# A nanobody against a hemerythrin-like protein

The target is a hemerythrin-like domain-containing protein from unclassified Betaproteobacteria. The site is mostly helical, with a polar stretch at one end and a hydrophobic patch at the other. Structures here are computed rather than measured, as is every verdict on whether binding rises, falls or holds.

Target sequence: MAEFFWTDDLCTGSPLIDEDHRRLIAYVNALFEAMETAGPSDAMREAMSDLVQYTREHFGREEAEMERVRYVASLAHKSEHTNLMRQIVALKEMLESGGKINVPAVEAFLSEWLREHIVRSDSKLAAALERGARAV

Starting nanobody: EVQLVESGGGLVQAGGSLRLSCAASGFTISGGLAYWYRQAPGKEREWVAAILTPELTFYADSVKGRFTISRDNSKNTVYLQMNSLKPEDTAVYYCNVFTRLDDGTTADYWGQGTQVTVSS

A model of the two together, with the target as the first chain:
Amino acid sequence: MAEFFWTDDLCTGSPLIDEDHRRLIAYVNALFEAMETAGPSDAMREAMSDLVQYTREHFGREEAEMERVRYVASLAHKSEHTNLMRQIVALKEMLESGGKINVPAVEAFLSEWLREHIVRSDSKLAAALERGARAV
Amino acid sequence: EVQLVESGGGLVQAGGSLRLSCAASGFTISGGLAYWYRQAPGKEREWVAAILTPELTFYADSVKGRFTISRDNSKNTVYLQMNSLKPEDTAVYYCNVFTRLDDGTTADYWGQGTQVTVSS
């Protein structure tokens, strides 16, 4: 059973971002479980819809915080969110089209999707949010 | 200059095969989503196939088992292999790529289309 683990090296130091990332990982793992145990099913489609909805909410929270602190790399970060959101919505549409699912390939895609956002992009944002919090 | 150019269309007998190519220039397809759509005369454009990774491909029910989408990142090109063609496959075929650009923005590019005509 595939699982994406929270490890301490994923911690950005922002409580807001780190809590959202823990929940995002939980949604991804719920989808992994649904695909492996139920296959193409209403349970899998529900888990996928939940992941998409939570991703939208998480990116919305980050973007609101970027505006609050006038984050200098806001455009690039929003562009990353747009790309990642399009990828997860496309996956949802493809899974809902029916047919055979390459479960290991979906799991690999989602694992890299998570790493791209969590590991590559949010440390600078987390630092900016901590500076903004202190200015209050 | 950014371009997305389809090629490989033409006239073919029913049961025949064609391979469509969609070559990108001015941007890189390797991190993007790629799609094939088609539009028959008088009909709405419809989705045909999608590729997220080399191992993660999806197809409309009408083409499953006959069409294969693929991507060659080294050639910056998306392909559609079409086998067992039917007159109902007659349409203009469009390539669509959604990708992240070098400046960090995203873009949704469409080719101008290539005609596929299947005669009975």

Numbering is sequential along each chain, with no antibody scheme. At the start, the binder's CDR2 covers target L91, M94 and F109, while CDR1 and CDR3 face the stretch from target S79 to Q87. Each round makes swaps in the binder and is compared with the reference, the best design so far.

## CDR2 and the charges of CDR3

Round 1. Binder L52 rests on target L91, M94 and F109, T53 on target F109, and R100 forms a salt bridge with target E80. Is L52M+T53N+R100L predicted to be beneficial, detrimental or neutral?

Result: Beneficial in the prediction, and this becomes the reference. M52 lies against target A90, L91 and F109, N53 only grazes F109, and L100 meets target S79 and N83. Binder T106 loses its backbone hydrogen bond to target S79. Nonpolar packing may outweigh the lost polar contacts, but no single swap can take the credit.

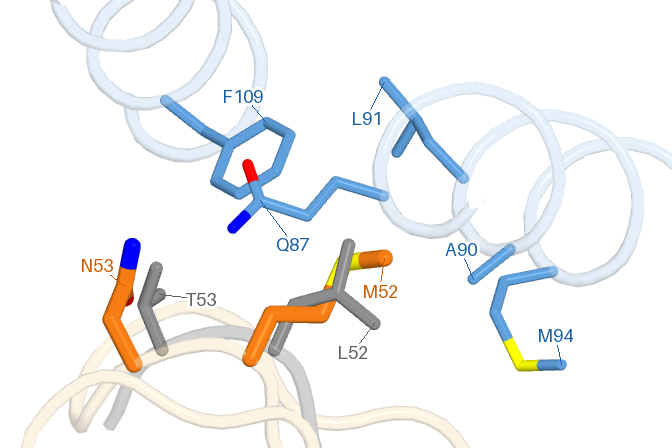
L52M and T53N near target A90, L91, M94 and F109, with old side chains gray, new ones orange and target residues blue. These views use one predicted model apiece and draw its polar contacts as dashes; the text follows the consensus of the predictions, so the two can differ.

Round 2. Binder D108 forms a salt bridge with target R86. Assume D108T is introduced: is binding predicted to drop?

Result: Yes, it is predicted to drop. T108 makes no lasting contact, probably because a neutral side chain cannot replace the charge pairing. D108 stays.

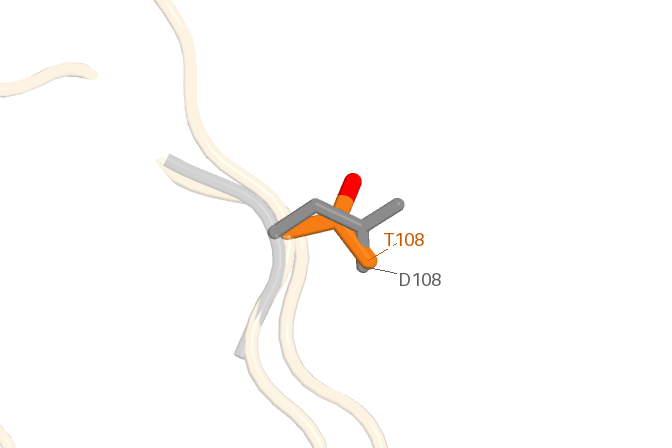
D108T, with the old binder laid onto the new pose.

Round 3. Binder N96 only brushes target R86. What is the predicted impact of N96R on binding strength?

Result: Predicted strength is about unchanged, so the reference stands. R96 forms a salt bridge with target E93, but the pose shifts. Binder L33 moves from target R86 and Q87 to E93 and M94, binder F58 gains target V106, and binder W47 leaves target M94. Gains and losses seem to cancel.

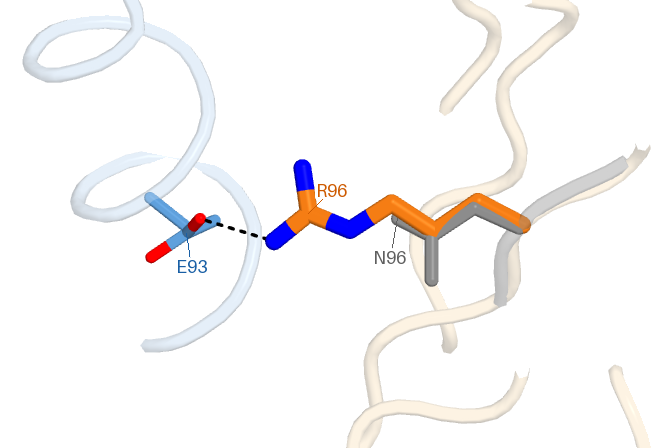
N96R beside target E93, with the old binder laid onto the new pose.

## Around the hydrophobic patch

Round 4. Binder L33 leans on target R86 and Q87, M52 on target A90, L91 and F109, and L56 on target A105, V106 and F109. Is L33Y+M52Q+L56K predicted to improve on the reference?

Result: No, it is a large predicted step backward, with no reliable pose. An amide and a charge probably suit the nonpolar patch poorly, though the bulkier Y33 may contribute.

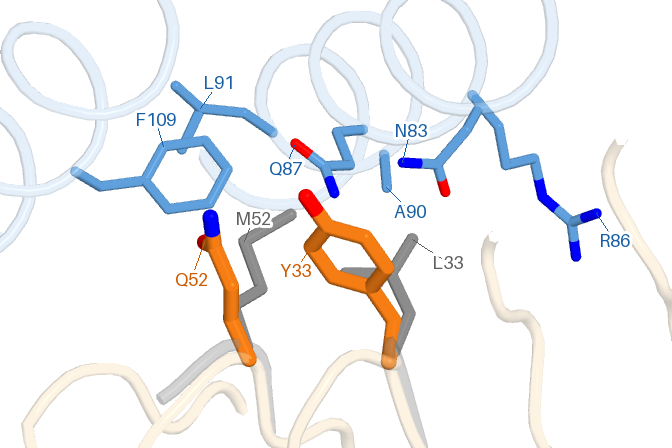
M52Q and L33Y laid onto the earlier pose, near target R86, Q87, L91 and F109.

Round 5. Binder E55 has a backbone hydrogen bond with target N102, T105 skims target S79, and D108 pairs with target R86. Does E55T+T105S+D108S leave the target more firmly bound in the model?

Result: No, far less firmly in the model, and no placement is trustworthy. Losing the D108 charge fits round 2, but the steeper fall suggests that more is involved.

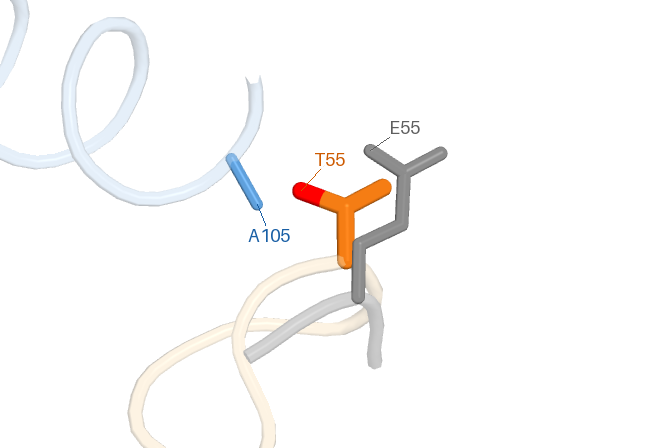
E55T near target A105.

Round 6. Binder E55 bonds to target N102, L56 covers target A105, V106 and F109, and F58 sits on target M94. Which label fits the prediction for E55W+L56V+F58S: beneficial, detrimental or neutral?

Result: Strongly detrimental, as predicted by a model that finds no dependable pose. Shrinking both L56 and F58 probably uncovers the patch, while the part played by W55 is unknown.

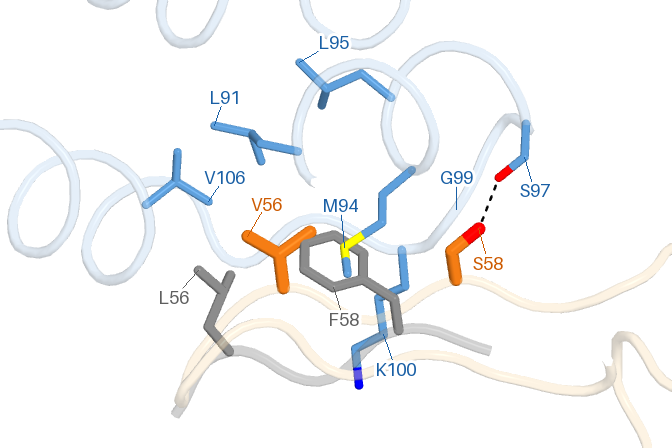
L56V and F58S near target L91, M94, L95 and V106.

## The loops along the target helix

Round 7. Binder N53 grazes target F109, T106 lies along target S79, T82 and N83, and D108 pairs with target R86. With N53S+T106S+D108Y, is binding predicted to drop?

Result: Yes, it is predicted to drop sharply, and the pose becomes uncertain. Serine at 106 lacks threonine's methyl group and tyrosine at 108 lacks the negative charge, so both footholds may weaken.

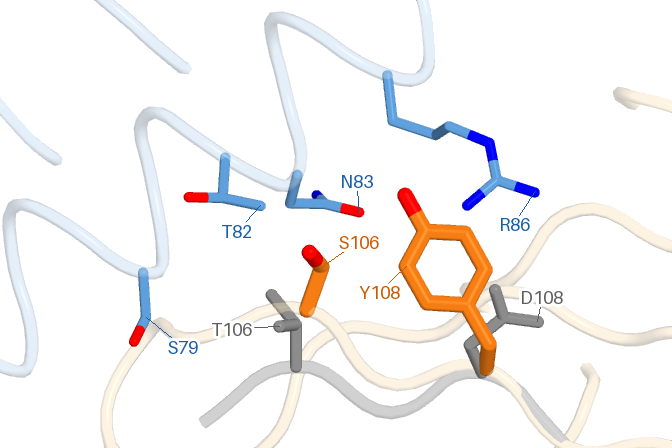
T106S and D108Y laid onto the earlier pose, near target S79, T82, N83 and R86.

Round 8. Binder F98 presses on target N83 and R86, while G31 and T99 only just reach target Q87 and N83, respectively. How is G31F+F98L+T99L expected to affect binding strength?

Result: Predicted strength falls greatly, with no convincing pose. Leucine lacks the flat ring that can lie against an arginine, and replacing glycine may strain CDR1. These causes cannot be separated.

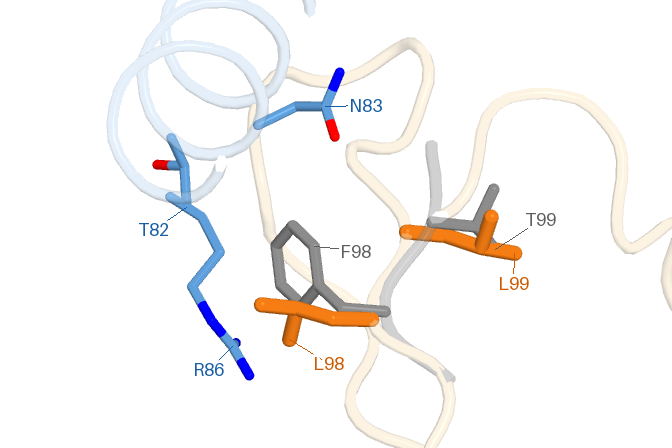
F98L and T99L laid onto the earlier pose, near target T82, N83 and R86.

Round 9. Binder F58 contacts target M94, F98 target N83 and R86, and L100 target S79 and N83. Is F58R+F98A+L100F a predicted improvement?

Result: No, it is predicted to be much worse, and the binder cannot be placed with confidence. Two contacting rings disappear, and a new one at 100 apparently does not compensate.

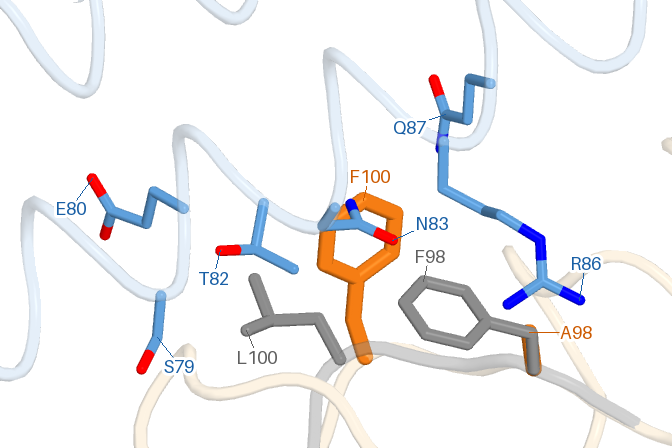
L100F and F98A laid onto the earlier pose, near target S79, N83 and R86.

Round 10. Binder L33 touches target R86 and Q87, M52 covers target A90, L91 and F109, and N53 skims F109. Is the target expected to be held more firmly by L33M+M52G+N53M?

Result: No, far less firmly by prediction, without a reliable pose. Glycine at 52 likely leaves a gap over the patch, although the two new methionines could share the blame.

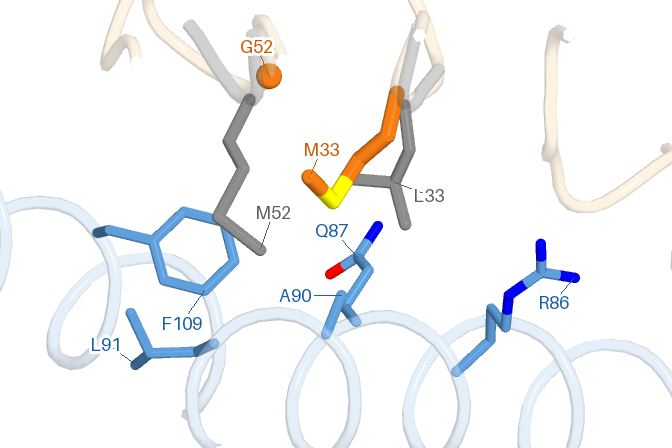
L33M and M52G laid onto the earlier pose, near target R86, Q87, A90, L91 and F109.

Round 11. Binder F58 rests on target M94, F98 on target N83 and R86, and D108 pairs with R86. Does the model rate F58M+F98W+D108I beneficial, detrimental or neutral?

Result: Strongly detrimental in the model, which yields no credible pose. The salt bridge is removed, and the larger W98 may crowd target R86. The effect of M58 is unresolved.

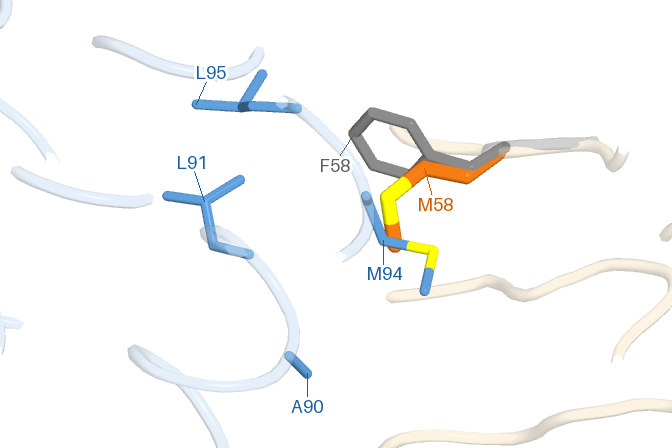
F58M laid onto the earlier pose, near target A90, L91, M94 and L95.

## Facing target S79 and T82

Round 12. Binder T106 lies along target S79, T82 and N83. Suppose T106V is made: is binding predicted to drop?

Result: No, it is predicted to rise, and this becomes the reference. V106 sits on target S79 and T82. Binder Y35 now packs against and hydrogen-bonds to target R86, while binder W47 leaves target M94. Valine keeps threonine's branched shape but trades its hydroxyl for a methyl, which seems to suit this spot.

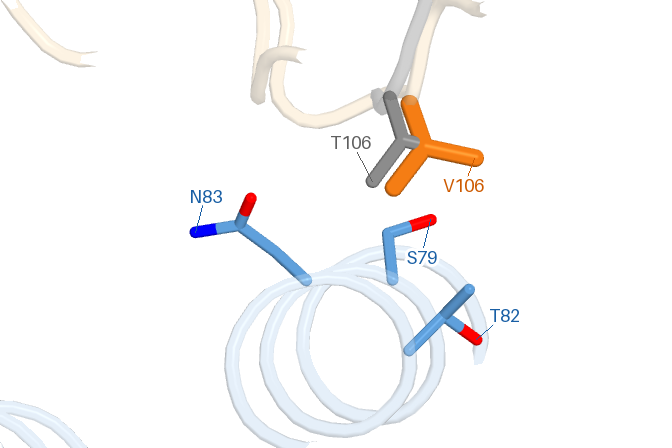
T106V near target S79, T82 and N83.

Round 13. Binder V106 contacts target S79 and T82. What does V106S do to predicted binding strength?

Result: Predicted strength decreases greatly, so V106 stays. S106 hardly reaches either residue, binder Y35 loses target R86, and binder W47 returns to target M94. With valine ahead of threonine and serine far behind valine, this position appears to reward nonpolar bulk.

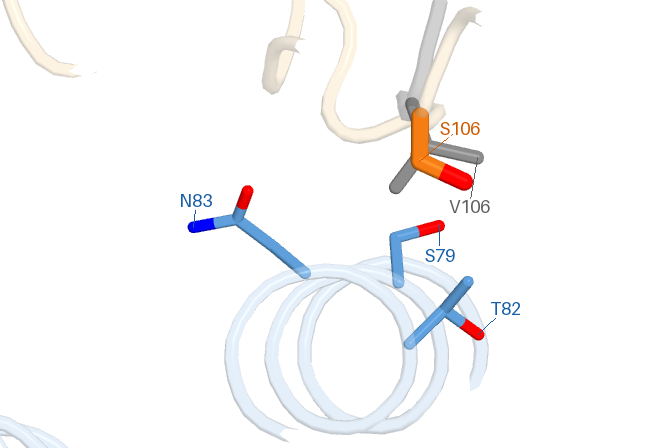
V106S near target S79, T82 and N83.

## CDR2 around target M94

Round 14. Binder P54 has no lasting contact, E55 has its backbone hydrogen bond with target N102, and F58 rests on target M94. Is P54E+E55D+F58W predicted to improve on the reference?

Result: Yes, it is a large predicted improvement and the new reference. W58 spreads across target A90, E93, M94 and S97, D55 touches target A105, and E54 makes no steady contact. Binder Y35 gains a hydrogen bond to target E93 and framework K64 one to the backbone of target S97, while binder L33 leaves target Q87. The broader ring is a plausible cause, though it is never tested alone.

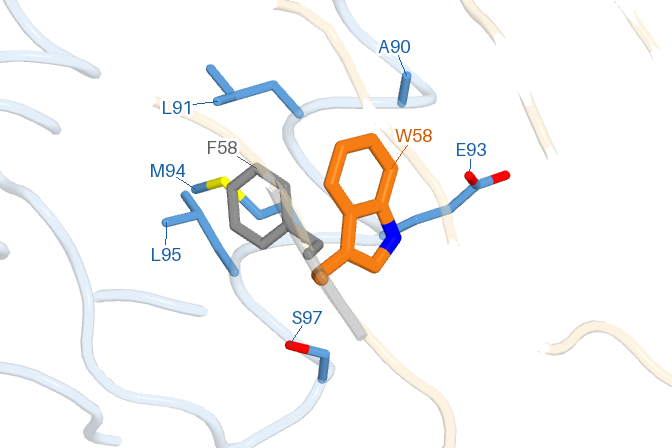
F58W near target A90, E93, M94 and S97.

Round 15. Binder M52 contacts target Q87, A90, L91 and F109, W58 spans target A90, E93, M94 and S97, and V106 meets target S79 and T82. Does M52L+W58T+V106T give a firmer predicted hold?

Result: No, the predicted hold is much weaker. L52 trades target Q87 for M94, and T106 keeps the same partners. T58 touches target M94 and hydrogen-bonds to S97, but no longer covers A90 or E93. Binder L33 regains target Q87, while Y35 loses target R86 and E93. Reduced coverage at 58 and the reversal of round 12 probably both hurt.

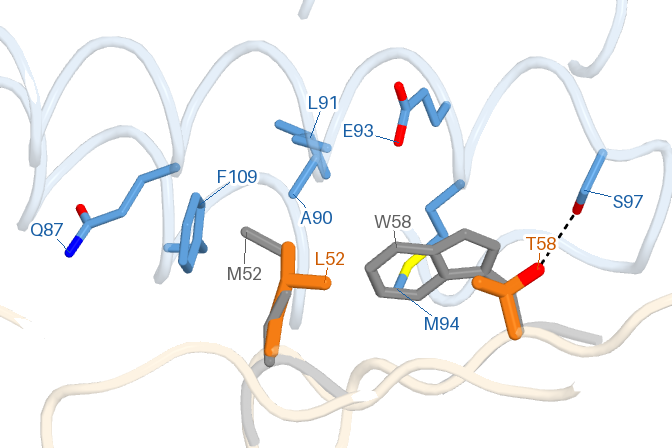
M52L and W58T near target A90, L91, M94, S97 and F109.

Round 16. Binder G31 skims target Q87, L56 nestles among target M94, A105, V106 and F109, and G104 has a backbone hydrogen bond with target S79. Is G31N+L56Y+G104R predicted to be beneficial, detrimental or neutral?

Result: It is predicted to be strongly detrimental, with no trustworthy pose. Tyrosine may not fit leucine's space, and replacing either glycine could distort a loop.

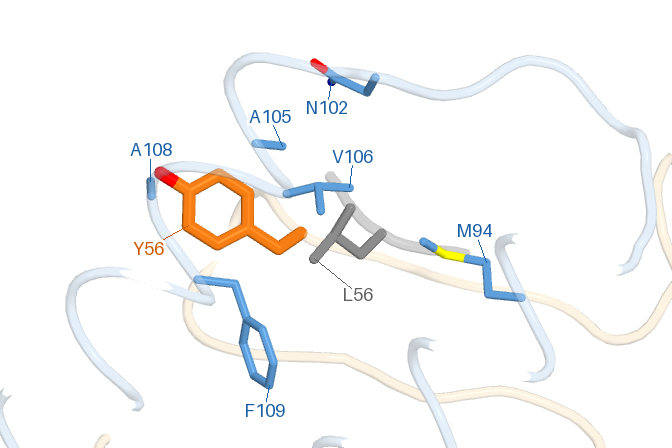
L56Y near target M94, A105, V106 and F109.

## Side chains facing target R86

Round 17. Binder L33 lies on target R86 and A90, L56 on the hydrophobic patch, and F98 on target R86. Is binding predicted to drop with L33Q+L56V+F98S?

Result: Yes, a steep drop is predicted, and the pose is uncertain. Each swap removes nonpolar surface from a contacting residue, which probably loosens both ends of the interface.

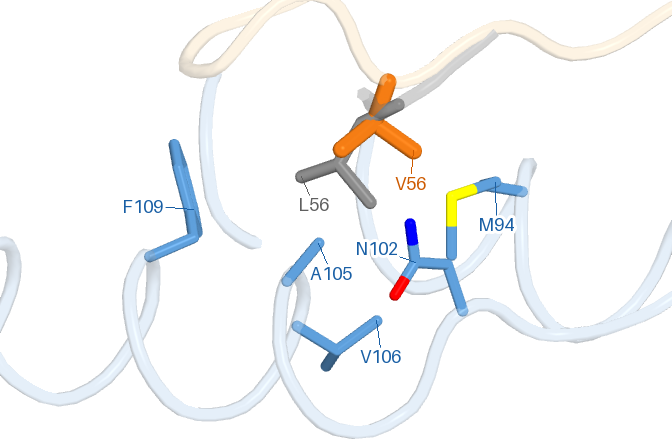
L56V laid onto the earlier pose, near target M94, A105, V106 and F109.

Round 18. Binder F98 lies against target R86. What is the predicted impact of F98Y on binding strength?

Result: Predicted strength is essentially unaffected, and F98 stays. Y98 keeps the contact with target R86, suggesting that the shared ring does the work and the hydroxyl adds little.

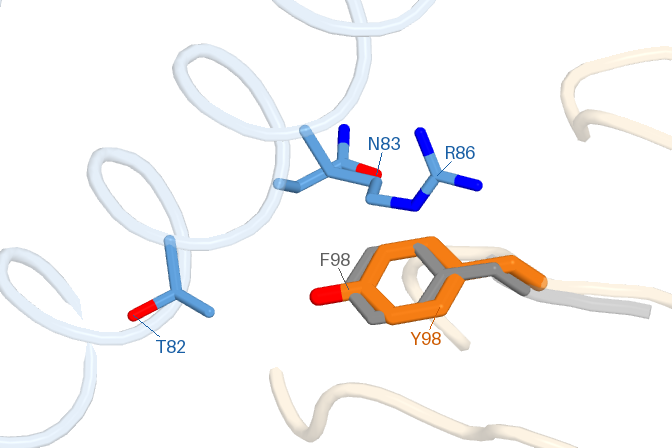
F98Y near target T82, N83 and R86.

## The whole interface

The best design comes from round 14 and carries L52M+T53N+P54E+E55D+F58W+R100L+T106V. It is predicted to bind far better than the start, with a confidently modelled interface.

Final nanobody: EVQLVESGGGLVQAGGSLRLSCAASGFTISGGLAYWYRQAPGKEREWVAAIMNEDLTWYADSVKGRFTISRDNSKNTVYLQMNSLKPEDTAVYYCNVFTLLDDGTVADYWGQGTQVTVSS

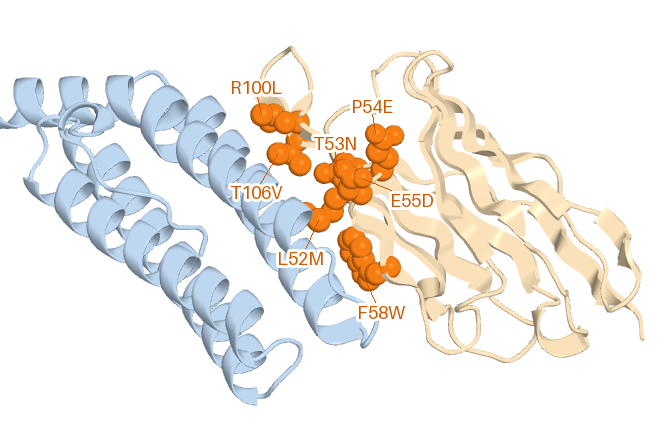
The final complex, with the target pale blue, the binder pale orange and side chains that differ from the start as orange spheres.

## What this target wants

The predictions favor broad, largely nonpolar coverage from target A90 to F109, supplied by binder M52, L56 and W58. This evidence comes from combined swaps, so each residue's share is uncertain.

At the polar end, they favor a branched nonpolar valine at binder 106 against target S79 and T82, with L100 and the backbone hydrogen bond of G104 alongside. Target R86 is flanked by binder L33, by Y35, which hydrogen-bonds to both R86 and E93, and by a ring at 98, either phenylalanine or tyrosine. Aspartate is favored at binder 108, although its salt bridge is not among the final model's listed contacts.

The predictions argue against serine at 106, removing the charge at 108, and combinations that shrink or add polarity to the side chains at 52, 56 and 58 or strip the ring from 98. A new salt bridge need not improve predicted binding when it comes with a shifted pose.